Researcher: The target is a bacterial protein with a carboxymuconolactone decarboxylase-like domain, and its site is a largely hydrophobic, helical surface. The binder is a 64-residue minibinder with three helices.

Target: MMKAFIDPPKHIPFYLKIGIWISRKVTGRDLLPGKLLAWYPKAAISSGIMEAMVAHKDGNLDKRILKLVRLRASFSLACPFCIDMNYYDYDQYGITAKELAVLQGINDFASVKTFSPREITAMEYAVLISRTPLQFPQEFISKLKAEFSEREIVILASTTAQVNYWARLLQAMGVPPAGFADHCDLKLPALS

Starting binder: MSPEELETVKFYLREMYRIMAEDHRKHPEKYSEKDAELLEAFMRYVNVPEKERAEFLRLVREND

Modelled complex:
Amino acid sequence: MMKAFIDPPKHIPFYLKIGIWISRKVTGRDLLPGKLLAWYPKAAISSGIMEAMVAHKDGNLDKRILKLVRLRASFSLACPFCIDMNYYDYDQYGITAKELAVLQGINDFASVKTFSPREITAMEYAVLISRTPLQFPQEFISKLKAEFSEREIVILASTTAQVNYWARLLQAMGVPPAGFADHCDLKLPALS
Amino acid sequence: MSPEELETVKFYLREMYRIMAEDHRKHPEKYSEKDAELLEAFMRYVNVPEKERAEFLRLVREND
């Protein structure tokens, strides 16, 4: 089994131990990122707060569209931890296996008819945010503004940026996938 | 711990409890009364106001 580049600290402040315990209760897994971040408690706290406060639905942005955004970003970033954690429960969000193949980038959007125009635009935005260099064609931005309010655009952008944050942080520390999707027929990207 | 650091820790712990309370509501079979008691004792330790502790416990208990 692959290991992260560094080991967690042996001493973890009690308030971070509580956060780690809660994470274990909620996810059912003994997650490594919270333990690694305890080397610098401010990063553990800020990352935990940011994760706790990310929108999972808001008005006309339902749980499905935000899950699609997280999945699309995870695949675009090729983050094995992110893919593993977002992939295993996709069906709880009304996402089908055929739709999932499109999210992976294996099939084009024309291979399915079940995504709404707003969902397609949101997933395109997630890909654009996840690429380097960042480029946002004027035609795309006009479409985005026509289909989403300012509040919704901020939620889509911040949700995608949060996935980008974790993807970069965890890959920089070599964090392997937690094993949520081990029962799925899914090949995770190698840590490079 | 400075007063500013304690306020940050309290905010962090309140956000963590909010996540757990929502998970408990969805999956009550994962939680026991001992889990709820342990968290309430800890919230008292870090001086979370009684109103906030009671609201948290009420949410947890409503799904028992």

Modeller: All structures and binding effects here are computed, not measured. Each trial is compared with the parent, the best design so far.

Researcher: Will M to Y at position 1 and E to W at position 15 let the binder engage the target more strongly?

Modeller: No, less strongly, the prediction says. Binder Y1 settles against target Y15, which methionine only grazed. In the first helix, binder W15 keeps target M53 and adds A52. These added contacts don't explain the decline.

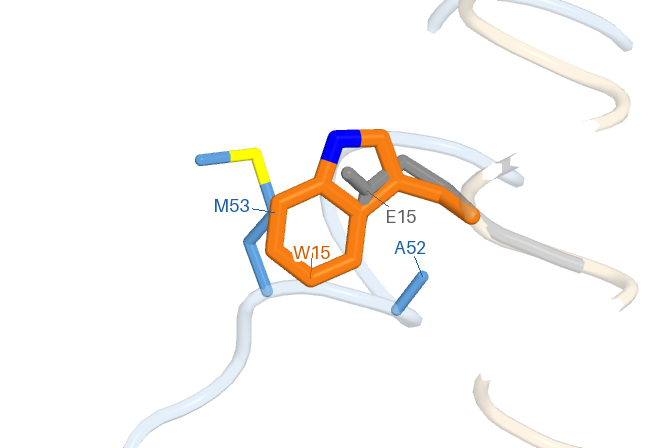
E to W at position 15 beside target A52 and M53, with the old side chain gray, the new orange and target residues blue. Only one of the repeated predictions is pictured each time, with dashes for its possible hydrogen bonds; the text goes by what most predictions agree on, which may be fewer bonds.

Researcher: Do M to G at position 20 and F to V at position 42 weaken binding?

Modeller: No, they strengthen predicted binding, and both carry forward. Binder M20 lay against target W21 and I22, and binder F42 against target I18; their replacements hardly reach the target. However, binder Y12, L39 and L57 gain target Y15, I22 and F14 respectively, so less bulk may let the helices seat better.

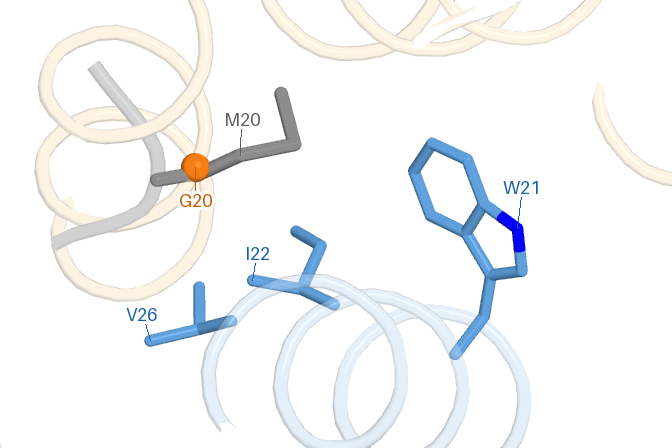
M to G at position 20, with target W21, I22 and V26.

Researcher: Which direction does affinity move with F to Y at position 11 and R to Y at position 18?

Modeller: Predicted affinity stays about level, so the parent remains. Either ring at binder position 11 rests on target I49. Binder R18's hydrogen bond to the backbone of target A52 disappears, suggesting it is dispensable.

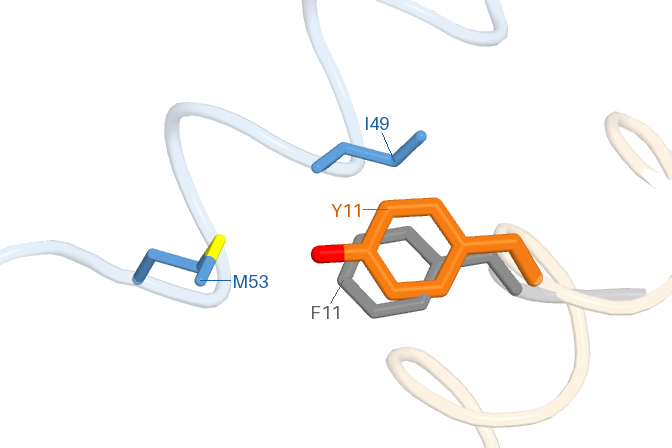
F to Y at position 11, with target I49 and M53.

Researcher: Will D to Q at position 35 and L to A at position 38 strengthen engagement?

Modeller: No, predicted engagement is far weaker, and the binder cannot be placed reliably. In the parent, both second-helix residues touch target W21, and binder D35 forms a salt bridge with target K25. Losing the charge, the leucine's bulk or both could be responsible.

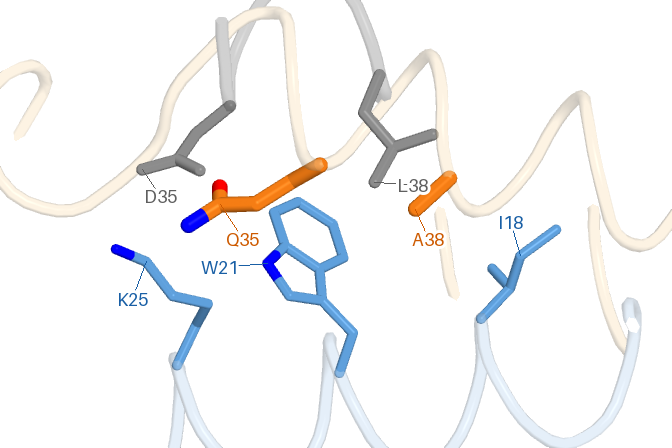
D to Q at position 35 and L to A at position 38, overlaid on the parent's pose, with target I18, W21 and K25.

Researcher: Do L to I at position 38 and L to Y at position 39 weaken binding?

Modeller: Yes, they are predicted to. Both still meet target W21, and binder Y39 keeps target I22. But binder L57 and V60 lose target F14 and I18 respectively, so the new shapes may displace the third helix.

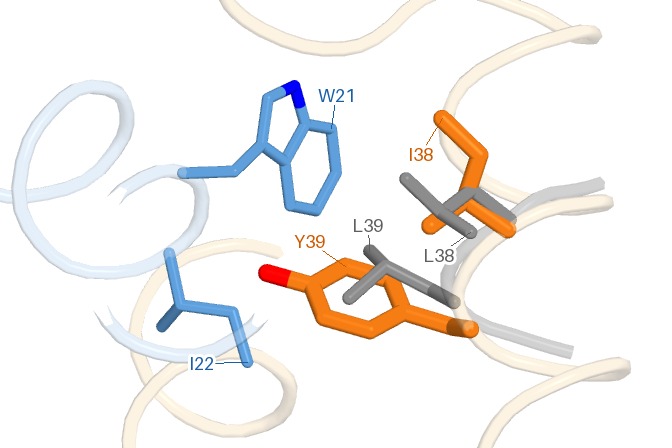
L to I at position 38 and L to Y at position 39, with target W21 and I22.

Researcher: Which way does affinity go with V to L at position 9 and L to M at position 57?

Modeller: Sharply downward, as modelled. Binder L9 keeps target Y15, but binder M57 lets go of target F14. Binder Y12 also loses target Y15, and binder V60 loses target I18. Both changes remain hydrophobic, which suggests that shape matters.

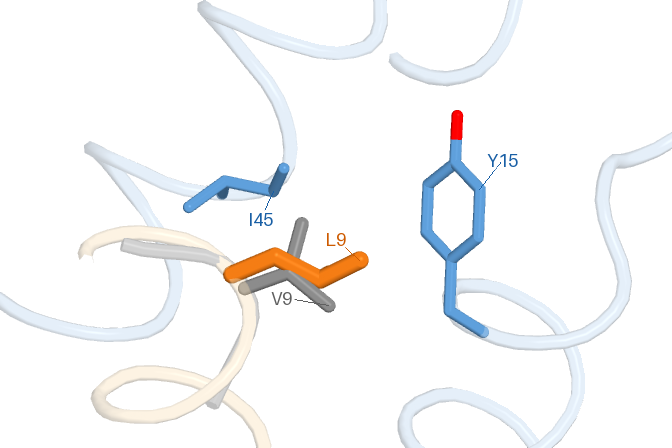
V to L at position 9, with target Y15 and I45.

Researcher: Will D to H at position 23 and R to L at position 53 make the binder hold more strongly?

Modeller: Yes, more strongly in the prediction, and this becomes the parent. Binder H23 touches target V26 as aspartate did, and binder position 53 has no stable contact either way. Binder K30 loses hydrogen bonds to the backbone of target K25 and V26, and binder L39 loses target I22. The contacts leave the gain unexplained.

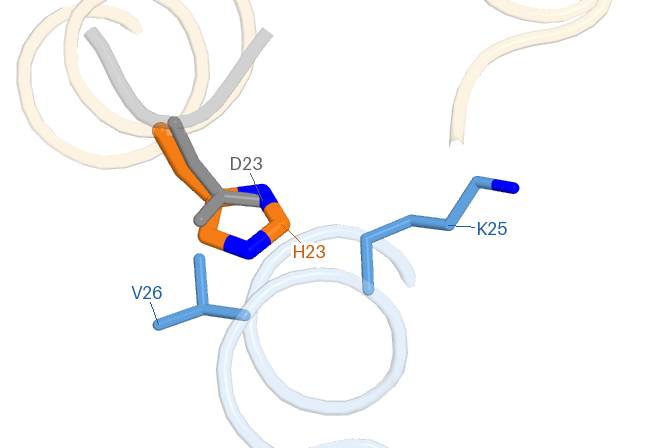
D to H at position 23, with target K25 and V26.

Researcher: Do L to I at position 13 and M to W at position 16 weaken binding?

Modeller: Yes, predicted binding falls greatly. Binder I13 retains target Y15 and I18. Binder M16 lay over target G19 and G48; tryptophan also reaches target I22, S23, E51 and A52 and hydrogen-bonds to G48's backbone. Yet binder T8 and I19 lose target I45 and I22 respectively. The large ring may wedge apart surfaces that glycines allow to approach closely.

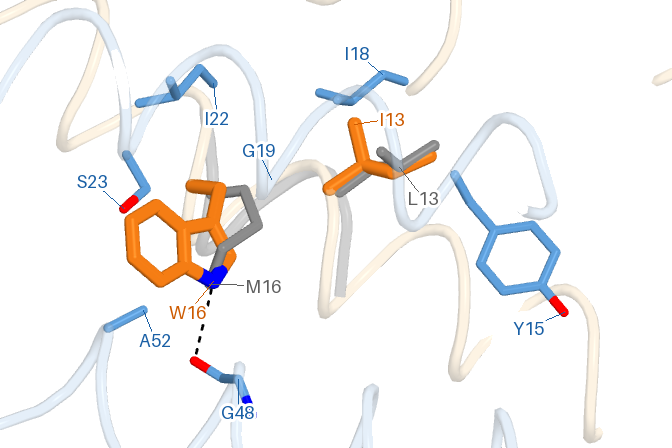
L to I at position 13 and M to W at position 16, with target Y15, I18, G19, I22, S23, G48 and A52.

Researcher: Where does affinity move with E to Q at position 15 and Y to F at position 17?

Modeller: Downward, by the prediction. Binder Q15 still meets target M53, and binder F17 skims target I22 as tyrosine did. Binder T8 and I19 again lose target I45 and I22, with no obvious local cause.

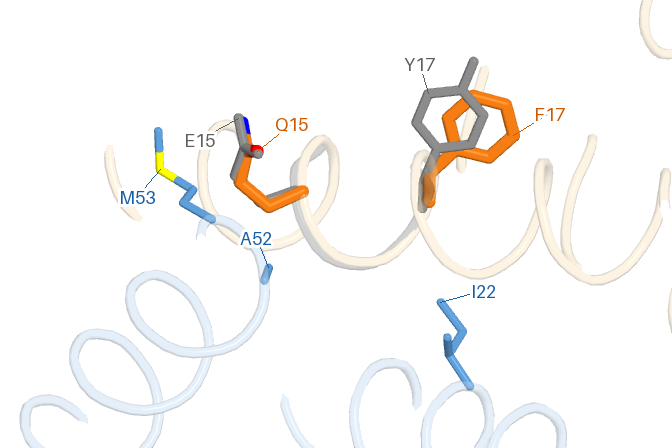
E to Q at position 15 and Y to F at position 17, with target I22, A52 and M53.

Researcher: Will I to R at position 19 and L to E at position 38 tighten engagement?

Modeller: No, it is expected to be far weaker. Binder I19 nestled against target I22 and A52; arginine instead touches target V26 and hydrogen-bonds to S23. Binder E38 stays against target W21. Placing charges on these hydrophobic surfaces probably costs more than new hydrogen bonds repay.

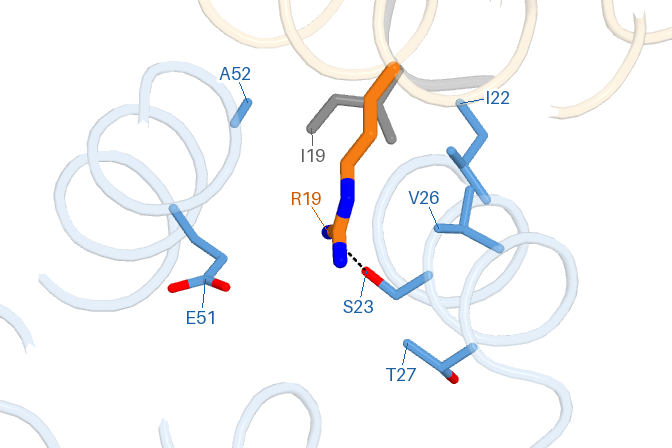
I to R at position 19, with target I22, S23, V26, T27, E51 and A52.

Researcher: Do Y to D at position 31 and L to K at position 38 weaken binding?

Modeller: Yes, severely in the prediction, which yields no dependable arrangement. In the parent, binder loop residue Y31 leans on target K25 and binder L38 on target W21. Charged replacements plausibly cover the lysine's hydrocarbon stem and the tryptophan's ring less well.

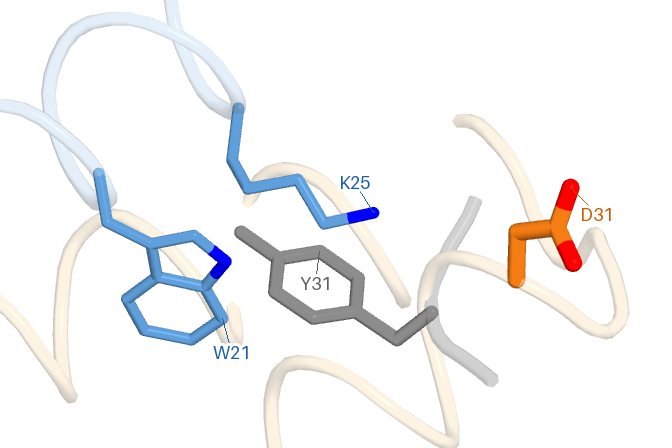
Y to D at position 31, overlaid on the parent's pose, with target W21 and K25.

Researcher: Which direction does affinity take with H to V at position 23 and Y to Q at position 31?

Modeller: Computed affinity drops steeply, and the binder's placement is uncertain. The original residues contacted target V26 and K25 respectively. This trial and the previous one both remove binder Y31's ring, making that a suspect, though neither isolates it.

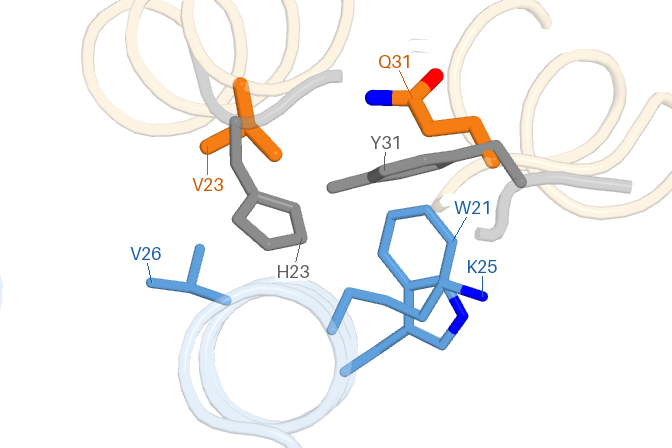
H to V at position 23 and Y to Q at position 31, with target W21, K25 and V26.

Researcher: Will E to K at position 15 and V to N at position 48 let the binder engage more strongly?

Modeller: Yes, more strongly as modelled, and both changes join the parent. Binder K15 keeps target M53, while binder loop position 48 still makes no lasting contact. Binder M1 and F56 gain target F14, and binder L38 gains target I18. That extra hydrophobic coverage may help, but neither change can be credited alone.

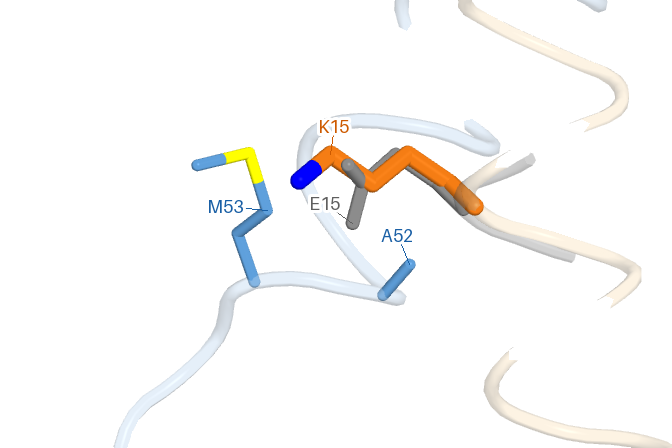
E to K at position 15, with target A52 and M53.

Researcher: Do L to I at position 57 and N to Y at position 63 weaken binding?

Modeller: No, predicted binding looks unaffected, and the parent stays. Binder I57 keeps target F14, and binder Y63 rests against target W21, which asparagine only brushed. Binder L53 gains target F14 as binder M1 loses it, and binder D64 leaves target K17. Gains and losses may cancel.

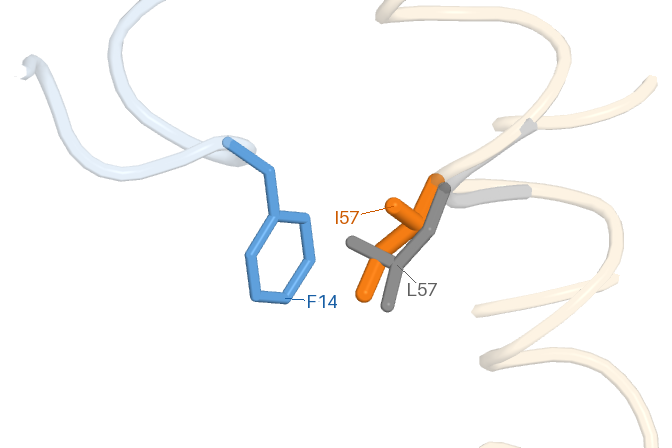
L to I at position 57, with target F14.

Researcher: Which way does affinity move with L to P at position 13 and L to Y at position 38?

Modeller: Far downward, in the prediction. Binder P13 still meets target Y15 and I18, but proline lacks a backbone hydrogen-bond donor and may distort the first helix. Binder Y38 keeps target W21 but loses I18, and binder M1 and V60 leave target F14.

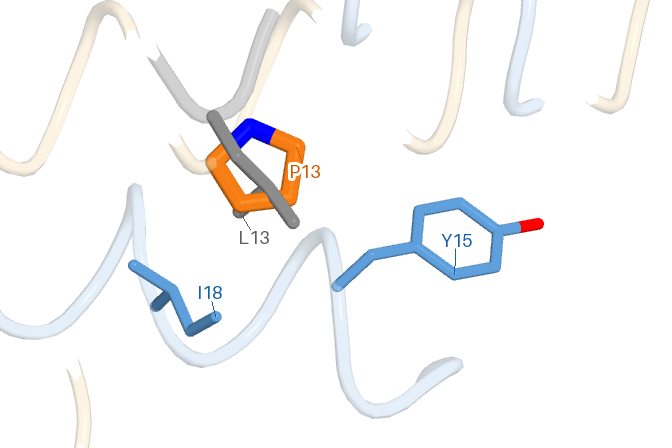
L to P at position 13, with target Y15 and I18.

Researcher: Will L to E at position 13 and L to V at position 38 strengthen engagement?

Modeller: No, modelled engagement weakens. Binder E13 puts a charge against target Y15 and I18, which probably suits them less than leucine. The shorter binder V38 reaches target W21 but no longer I18. A new salt bridge from binder E5 to target K42 apparently doesn't compensate.

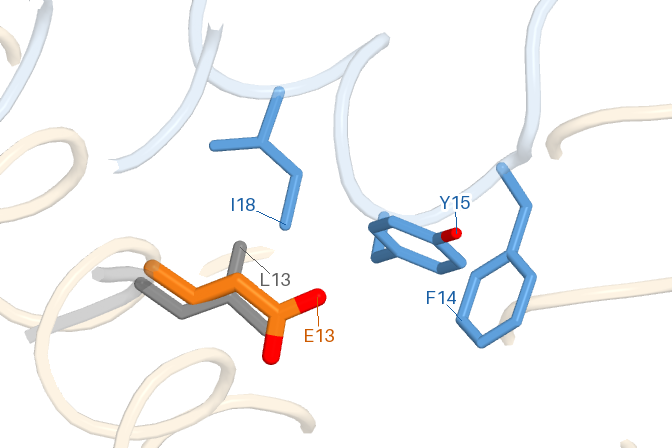
L to E at position 13, with target F14, Y15 and I18.

Researcher: Do Y to F at position 12 and Y to F at position 31 weaken binding?

Modeller: No, computed binding is about the same, so neither is kept. Binder F12 retains target L16, I45 and I49, exchanging Y15 for G19, and binder F31 stays on target K25. The rings seem to matter more than the hydroxyls.

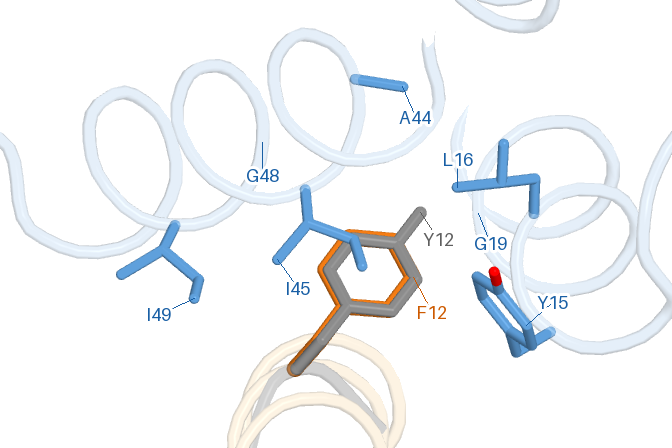
Y to F at position 12, with target Y15, L16, G19, A44, I45, G48 and I49.

Researcher: Which design is best overall?

Modeller: The one combining K15, G20, H23, V42, N48 and L53, which is predicted to bind far better than the start, with a confidently modelled interface.

Its sequence: MSPEELETVKFYLRKMYRIGAEHHRKHPEKYSEKDAELLEAVMRYVNNPEKELAEFLRLVREND

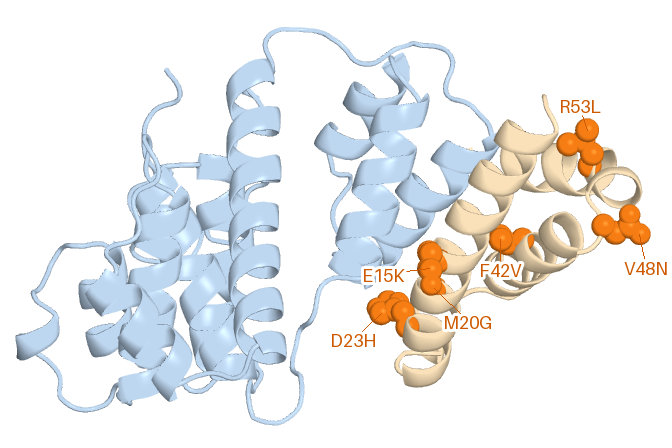
The whole complex, with the target pale blue, the binder pale orange and side chains that differ from the start as orange spheres.

Researcher: What does this target want from a binder?

Modeller: The predictions favor closely fitting hydrophobic side chains, though paired changes make each position's preference an inference. On the binder's first helix, that means an aromatic ring at 12 against target L16, I45 and I49, leucine at 13 against target Y15 and I18, methionine at 16 over target G19, and isoleucine at 19 against target I22 and A52.

Further along the binder, they favor a ring at 31 and aspartate at 35 around target K25, leucines at 38 and 39 on target W21, and leucine or isoleucine at 57 on target F14. Smaller residues at 20 and 42 are favored together.

They argue against charge at binder positions 13, 19 and 38, proline in the first helix, and tryptophan at 16, despite its wider reach across the target.